# Mutating an antibody Fv against a cystatin domain protein

The starting design is an antibody Fv that sits mainly on the β-strands of a cystatin domain-containing protein from Streptomyces sp. GS7. All structures and binding outcomes here come from computation, and none has been measured.

Target sequence: MAATYFGLKESSKRAGRTNFLGLAEIEKAETRTVAGTMYYIQVKAGESSCKVAEEANWTPEGCGATDPANAKSCTMRVVHRAWQTAAPYELMGGTCKEL

Starting design: VH: QVQLVESGGGVVKPGGSLRVSCVVSGFTFSEAFIHWVRQAPGKGLEWVSSIYIRFDDINYAESVKGRFTISRDNAKNSLYLQMNSLRAEDTAVYYCARENLDDGSYAVFDPWGQGTLVTVSS VL: QAVVTQPPSVSGAPGQRVIISCTGSGSNIGGLNYVHWYQQLPGTAPKLLIYGNNKRPSGVPDRFSGSKSGTSASLAITGLQAEDEADYYCQSFDYRVNPVFGGGTKLTVL

The predicted pose of the binder on its target:
């Protein structure tokens, strides 16, 4: 879950969105042990009610997709490196930033 | 058996274009993770690009980004590498290799195709 | 940009033990990164020899072994035979999780 939420938030920032993309559904996910843990994630996501400018208020319970029935599929590749305590996650690619 | 077969290599002038192909059999193409790796004559192996088809996830080495494009045709079990703006340093045998997903996700290349030679020469 | 270094060549007589080193940094060989080894016989494609630092696929003799410590990995070949004459490549991953190969080592059997 943490990699999914990080990926959606980071995709939203890179796309310059006003509101974060919110999770509607995890369609599939896979991990691989290379240079840490690599996450391959496909989700349905859509606009949330949570503003990127107010990230400190973001929560997984409050910032889901507001219209899950119209959420669209997108993909993310996220690496987790537990030893990088300041920034353990990094978004490496995917299509969610283009949603 | 699992098999990858490259084709489409040849001689091309600097600045030219060429498309090489990789046809696969013995595994589910739509779920596969396939890489292009090249080897200049008398030199070592260099990773070029990859696609994890299950997630439509494509990557390129910095040396080829913007010049090379990976694509596929799922109906033909075929992967393509379109190489544009070719340079002398792109001269190499181009291999396609499957990343093995079965043994605890070790991310190994097994098997490899036989390779196809691309020569960039005036 | 991460460089993974191998000696350009090693040699040994039949029956001897040779070691091929693979040296990198914390961002490629260190940490949780696995190191894999490939054998390339003259005029052929590379073939998987050792995976996951020290595991042998089916069909690879037990005289081939691998190890990893810190930012270095090693391939050991005991009971050296003439057919072991080949190029050997280690492979790991860089910081961006792209595959990175060592420069290769030519093994000559004397």
């Amino acid at each position: 879950m943490a990699a999914t939420y990080f990926g959606l938030k980071e995709s939203s920032k890179r796309a310059g969105r006003t509101n974060f993309l919110g999770l509607a559904e995890i369609e599939k996910a896979e991990t691989r042990t290379v240079a840490g843990t690599m996450y391959y994630i496909q989700v349905k996501a859509g606009e949330s009610s949570c503003k990127v400018a107010e990230e400190a208020n973001w929560t997984p319970e409050g910032c889901g997709a507001t219209d899950p029935a119209n959420a669209k599929s997108c993909t993310m590749r996220v690496v987790h490196r537990a030893w990088q305590t300041a920034a353990p996650y990094e978004l490496m690619g995917g299509t969610c930033k283009e949603l | 058996q699992v098999q990858l077969v490259e084709s489409g290599g040849g001689v091309v002038k600097p600045g030219g274009s060429l498309r090489v192909s990789c046809v696969v059999s013995g595994f589910t193409f739509s779920e596969a993770f396939i890489h292009w790796v090249r080897q200049a004559p008398g030199k070592g192996l260099e990773w070029v690009s990859s696609i994890y088809i299950r997630f439509d996830d494509i990557n390129y080495a910095e040396s080829v980004k913007g010049r090379f494009t990976i694509s596929r045709d799922n109906a033909k079990n075929s992967l393509y590498l379109q190489m544009n703006s070719l340079r002398a340093e792109d001269t190499a045998v181009y291999y396609c290799a499957r990343e093995n997903l079965d043994d605890g996700s070790y991310a190994v290349f097994d098997p490899w195709g036989q390779g196809t030679l691309v020569t960039v020469s005036s | 940009q991460a460089v993974v270094t191998q000696p350009p060549s090693v040699s040994g007589a039949p029956g001897q033990r040779v070691i091929i080193s693979c040296t990198g940094s914390g961002s490629n060989i260190g940490g949780l990164n696995y190191v894999h080894w490939y054998q390339q016989l003259p005029g052929t494609a590379p073939k998987l020899l050792i995976y996951g630092n020290n595991k042998r696929p089916s069909g690879v003799p037990d005289r081939f072994s691998g190890s990893k410590s810190g930012t270095s990995a090693s391939l050991a070949i005991t009971g050296l035979q003439a057919e072991d004459e080949a190029d050997y490549y280690c492979q790991s991953f860089d910081y961006r999780v792209n595959p990175v190969f060592g420069g290769g080592t030519k093994l000559t059997v004397l």

Numbering runs sequentially along each chain. Antibody residues are marked heavy or light, and all others belong to the target.

In CDR-H2, heavy Y52 and heavy R54 meet target E30, heavy F55 lies across K28 to E30 and Y40 to Q42, and heavy D57 pairs with R77. Heavy E99, in CDR-H3, forms a salt bridge with R32. The light chain rests on T33, V34, A35, M38 and W83 and reaches R81. Each step is made from and compared with the reference, the best design so far.

1. What does heavy E99D + G104S do? Computed binding goes up, and this becomes the reference. The shorter heavy D99 keeps the salt bridge to target R32, though neither it nor heavy F33 now packs against that arginine. Heavy S104 grazes R32 and T33, where glycine has no steady contact. These small shifts do not clearly explain the gain or assign it to either mutation.

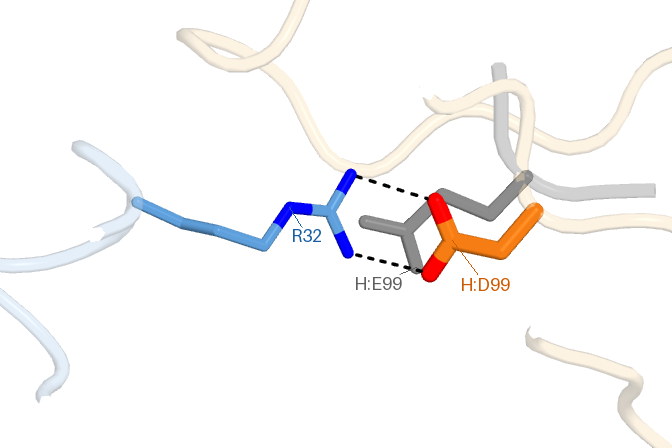
Heavy E99D beside target R32, with the old side chain gray, the new one orange and the target blue. In every panel, a dashed line is a polar contact in that particular model; the text counts only contacts that most of the models share.

2. How does light Y95E fare? It sends computed binding sharply down. This CDR-L3 position loses its backbone hydrogen bond to target R81, and the glutamate only brushes R81, E90 and M92. A negative charge may be unwelcome so near E90.

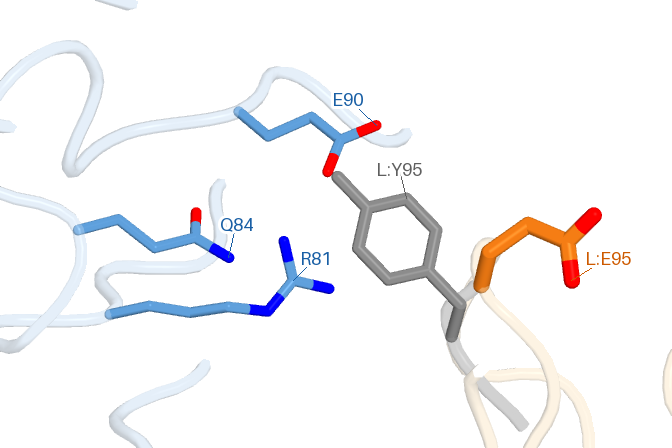
Light Y95E with target R81, Q84 and E90.

3. What follows from heavy R54I? Computed binding goes down. Isoleucine still lies against target K28, but the backbone hydrogen bond to K28 and the salt bridge to E30 disappear, as does the packing of heavy Y52 on E30. Pairing with E30 seems worth the cost of placing arginine beside the positive K28.

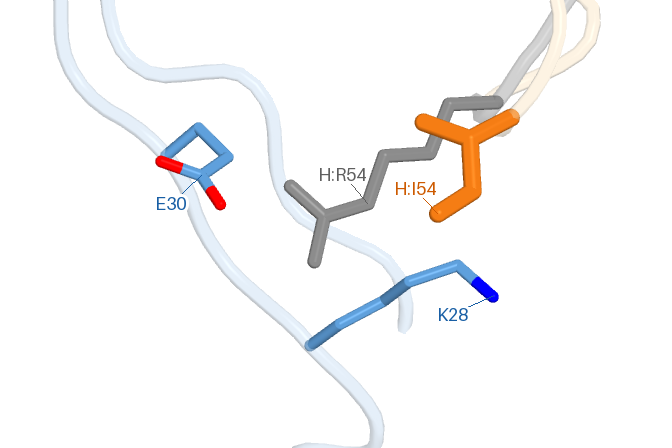
Heavy R54I with target K28 and E30.

4. And heavy R54Q + light R96V? There is a large drop in computed binding. The mutations remove the arginine that pairs with target E30 and the one resting on M92. The variant has no reliable predicted placement, so its contacts are unknown, as is each mutation's share of the loss.

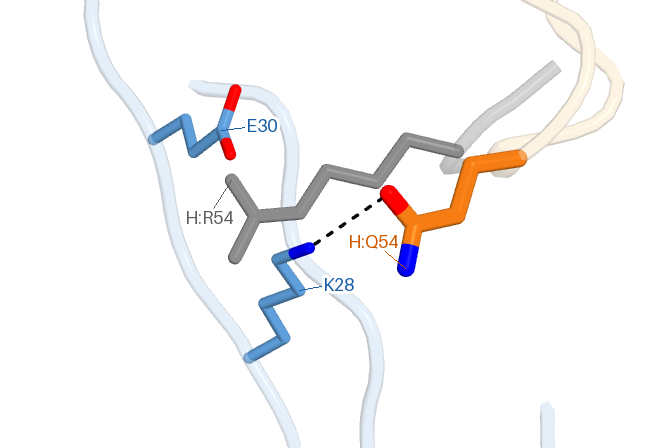
Heavy R54Q near target K28 and E30.

5. What happens with heavy F33Y? Computed binding holds about level, and the reference stays. In CDR-H1, the tyrosine sits against target Y40 as the reference's phenylalanine does and adds a hydrogen bond to it, while heavy N100 gains a backbone hydrogen bond to R32. The new bonds may only repay the cost of taking polar groups out of water.

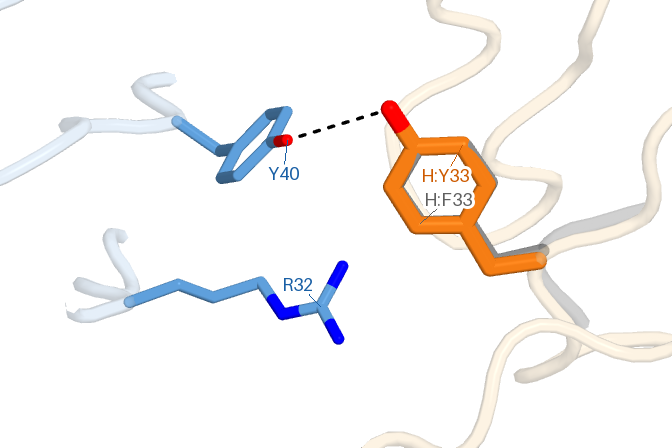
Heavy F33Y with target R32 and Y40.

6. What is the effect of heavy D99L? Computed binding falls steeply. Leucine is close to aspartate in size but uncharged, and the salt bridge to target R32 gives way to no lasting contact. This single mutation suggests that the negative charge matters here.

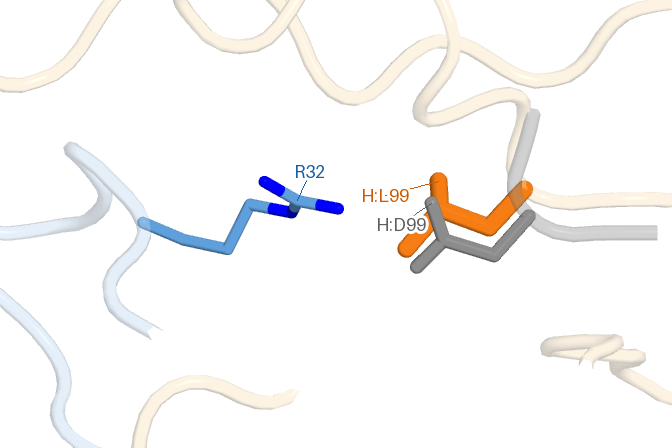
Heavy D99L beside target R32.

7. Where does heavy N59Y + D99N lead? Computed binding goes far down. Heavy Y59 packs against target R77, which the reference's asparagine only skims, whereas neutral heavy N99 loses the salt bridge and hardly reaches R32. Heavy Y52 gains a hydrogen bond to R32, and heavy D57 comes off Y40. Given step 6, the lost charge is a likely cause, though it is not isolated here.

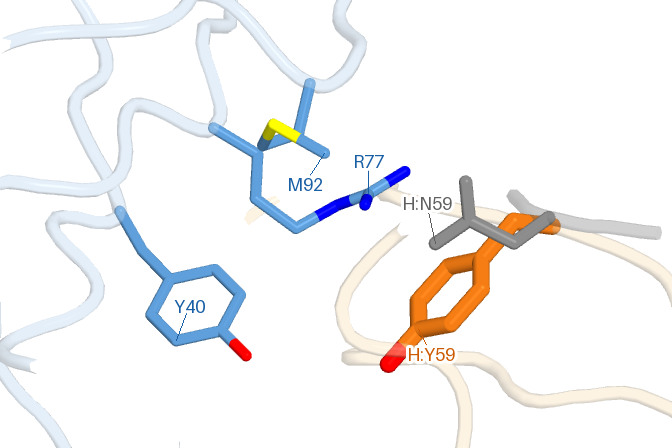
Heavy N59Y with target Y40, R77 and M92.

8. What about heavy F55N + light F93M? The loss in computed binding is large, and the variant cannot be placed with confidence. In the reference, heavy F55 covers the target strands around E30 and Y40 and makes a backbone hydrogen bond to T75, while light F93 touches V34. A small, polar asparagine probably cannot replace so broad a ring contact, but the light mutation may also contribute.

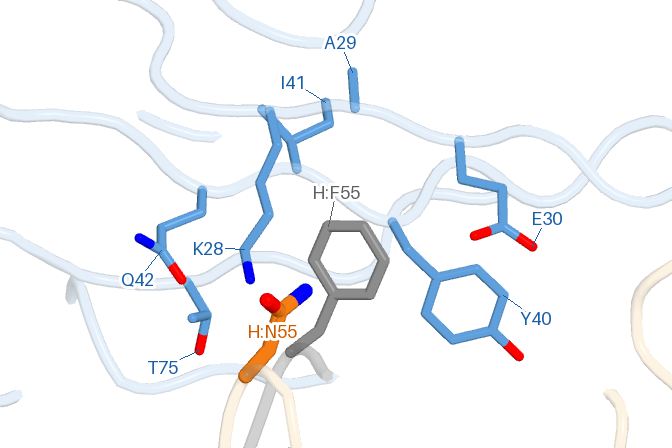
Heavy F55N, laid onto the reference pose, with target K28 to E30, Y40 to Q42 and T75.

9. How does heavy D57Q + D99G turn out? Computed binding drops a long way. The acids that pair with target R77 and R32 both become neutral, and no dependable pose emerges. Losing those salt bridges is a plausible reason.

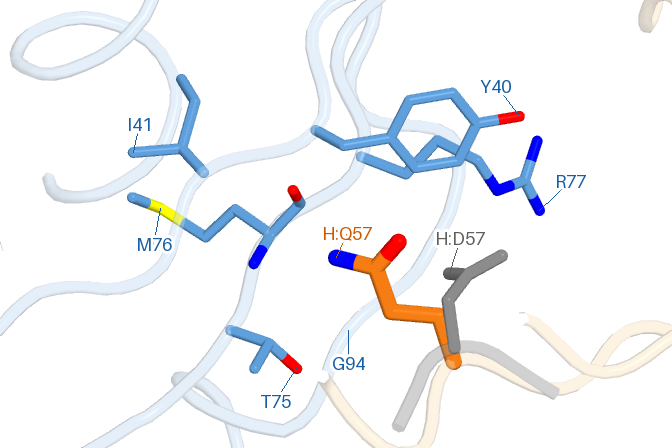
Heavy D57Q, laid onto the reference pose, with target residues including Y40, T75 and R77.

10. What comes of heavy D57W + N59Y? It takes computed binding far down, leaving the pose uncertain. Heavy D57 in the reference lies on target Y40 and pairs with R77, with heavy N59 at the edge of that contact. The aromatic replacements remove the charge and may also crowd the site.

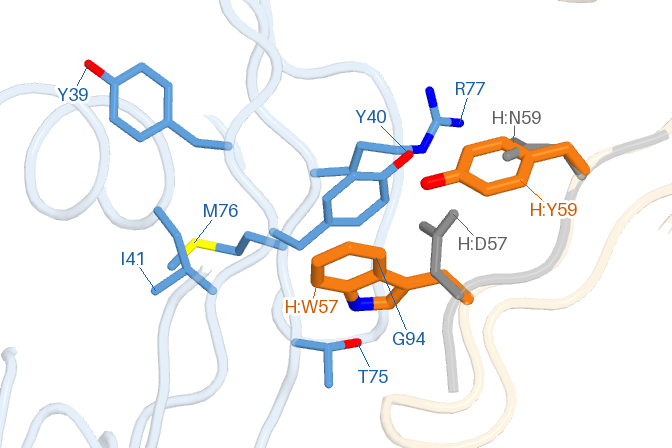
Heavy D57W + N59Y, laid onto the reference pose, with target residues including Y40, T75 and R77.

11. What does light R96K bring? Computed binding is essentially unchanged, so the mutation is not kept. Lysine rests on target M92 as arginine does and forms a salt bridge with E90. Either long, positive side chain appears to suit this spot.

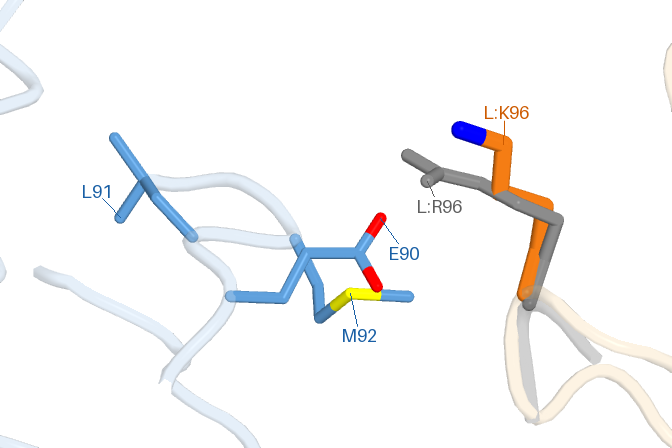
Light R96K with target E90, L91 and M92.

12. How does heavy Y52N + D99E compare? Computed binding declines. Heavy N52 keeps the hydrogen bond to target E30 and the contact with Y40 but lacks the ring's packing on E30. Heavy E99, a return to the starting residue, still pairs with R32. The smaller side chain, the longer acid or both could be responsible.

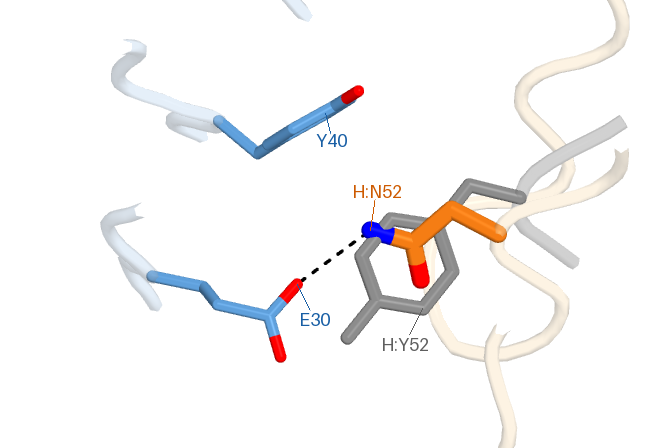
Heavy Y52N with target E30 and Y40.

13. What does heavy D57G do alone? Computed binding goes down sharply, with no trustworthy pose to inspect. Glycine has no side chain to lay on target Y40 or pair with R77, and it may loosen the loop. Together with steps 9 and 10, this points to the aspartate as an anchor.

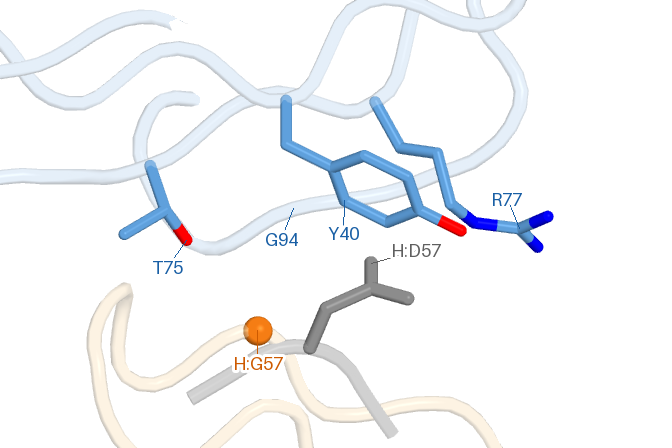
Heavy D57G, laid onto the reference pose, with target Y40, T75, R77 and G94.

14. And heavy Y52F + Y106L? The pair lowers computed binding. Lacking the hydroxyl, heavy F52 stays on target Y40 but neither bonds to nor packs against E30. Heavy L106 loses the tyrosine's backbone hydrogen bond to R32 and only skims R32, T33 and V34. Either loss could matter, and renewed packing of heavy F33 on R32 does not make up the difference.

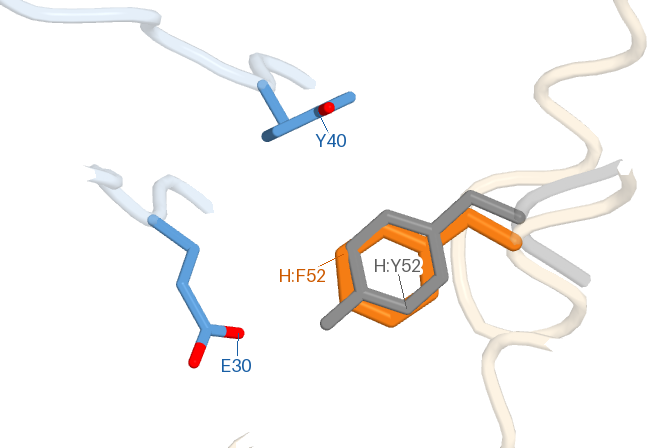
Heavy Y52F with target E30 and Y40.

15. What results from heavy F33D + R54Y? Computed binding falls heavily, and the variant's position on the target is unresolved. An acid replaces the ring lying on target Y40, and a neutral ring replaces the arginine paired with E30. Both changes could hurt, and this step cannot separate them.

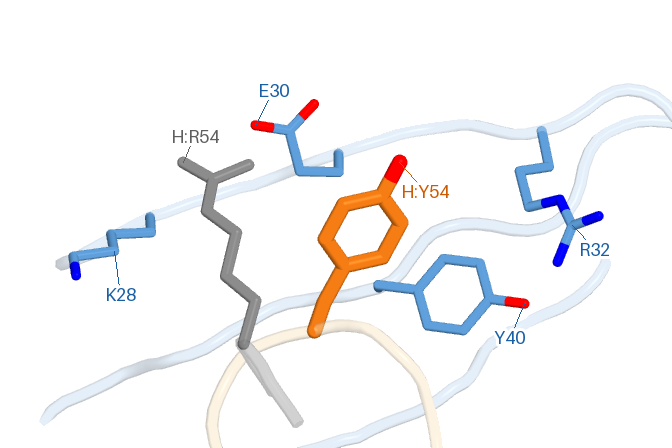
Heavy R54Y with target K28, E30, R32 and Y40.

16. How does heavy F33V + S105I fare? Computed binding rises, and both mutations enter the reference. Heavy V33 gives up target Y40 and just reaches R32. Heavy I105 makes a backbone hydrogen bond to R32, where serine merely grazes T33. Elsewhere, heavy Y106 settles against R32, light Y95 packs against E90, and light R96 hydrogen-bonds to the backbone of M92. Such scattered gains suggest that the loops seat better, though neither mutation can be credited alone.

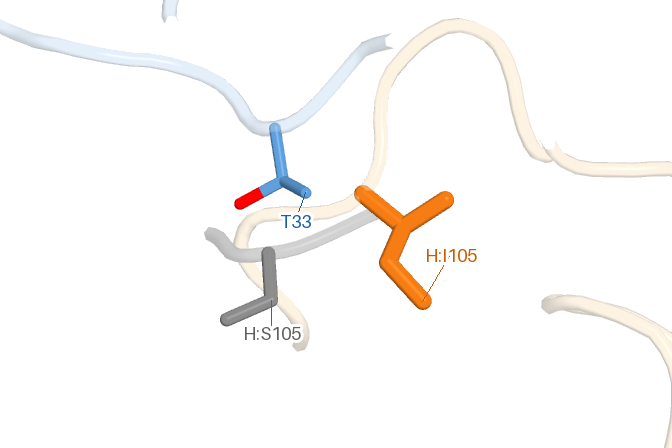
Heavy S105I beside target T33.

17. What does heavy R54Y do by itself? Computed binding goes far down. Tyrosine keeps contact with target K28 but loses the backbone hydrogen bond there and the salt bridge to E30. Heavy F55 also leaves A29, and hydrogen bonds from heavy S104 to R32 and light Y95 to R81 vanish. Heavy F55 does gain a backbone bond to T75, and light F93 packs against V34. As in step 3, a neutral side chain seems a poor substitute for the charge facing E30.

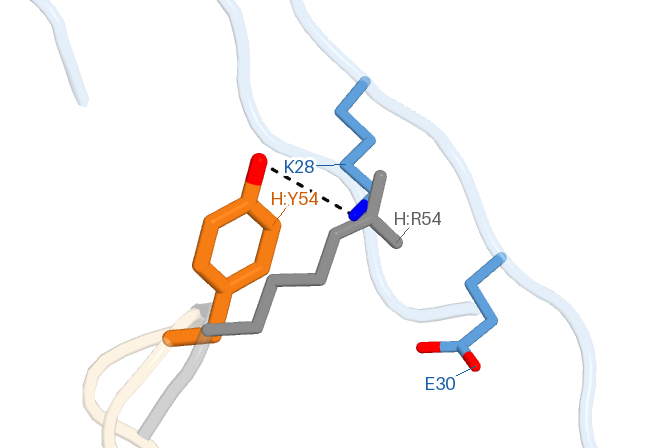
Heavy R54Y with target K28 and E30.

18. What happens with light Y95R? Computed binding goes up, making this the reference. Arginine keeps the backbone hydrogen bond to target R81 but gives up the tyrosine's other hydrogen bonds and packing with R81 and E90, while heavy I105 gains packing on T33. The contacts do not readily explain the rise. A positive charge in the neighborhood of E90 may help, which would fit the fall with glutamate in step 2.

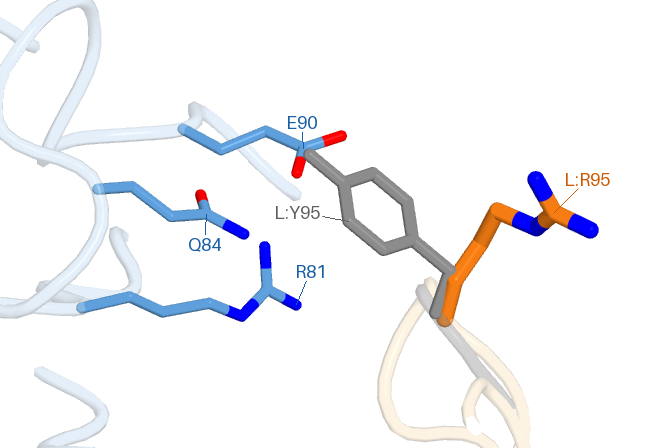
Light Y95R with target R81, Q84 and E90.

The best design overall carries heavy F33V + E99D + G104S + S105I and light Y95R. Its computed binding is far above that of the start, and its interface is predicted with confidence.

Final design: VH: QVQLVESGGGVVKPGGSLRVSCVVSGFTFSEAVIHWVRQAPGKGLEWVSSIYIRFDDINYAESVKGRFTISRDNAKNSLYLQMNSLRAEDTAVYYCARDNLDDSIYAVFDPWGQGTLVTVSS VL: QAVVTQPPSVSGAPGQRVIISCTGSGSNIGGLNYVHWYQQLPGTAPKLLIYGNNKRPSGVPDRFSGSKSGTSASLAITGLQAEDEADYYCQSFDRRVNPVFGGGTKLTVL

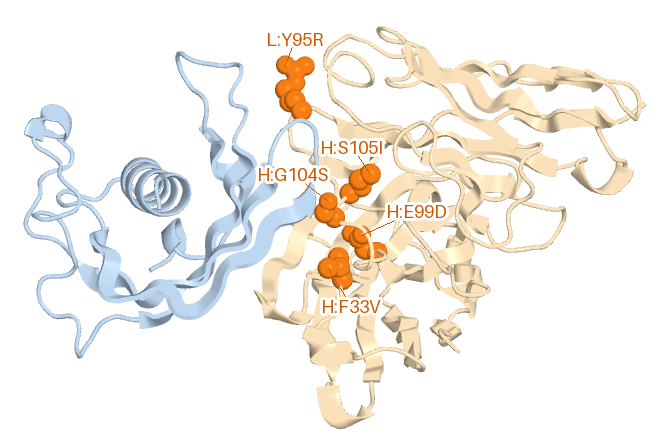
The whole final complex, with the target pale blue, the antibody pale orange and side chains that differ from the start as orange spheres.

Against this target, the predictions favor a binder that matches the exposed charges on the strands: arginine at heavy 54 for E30, aspartate at heavy 57 for R77, and an acid at heavy 99 for R32, aspartate in the best design. Beside these, they favor phenylalanine at heavy 55 to cover the patch around Y40 and tyrosine at heavy 52 to hydrogen-bond to E30, although the evidence for both rings comes from paired mutations.

In the favored design, heavy S104, heavy I105 and heavy Y106 hold target R32 and T33 through backbone hydrogen bonds and packing. Light L32, light Y34 and light V97 supply nonpolar surface for the region of V34, A35, M38 and W83. Near E90 the predictions prefer positive side chains, with arginine at light 95 and arginine or lysine at light 96. They argue against an acid at light 95, against trimming the aromatic residues of CDR-H2, and most consistently against neutral replacements at heavy 54, 57 and 99.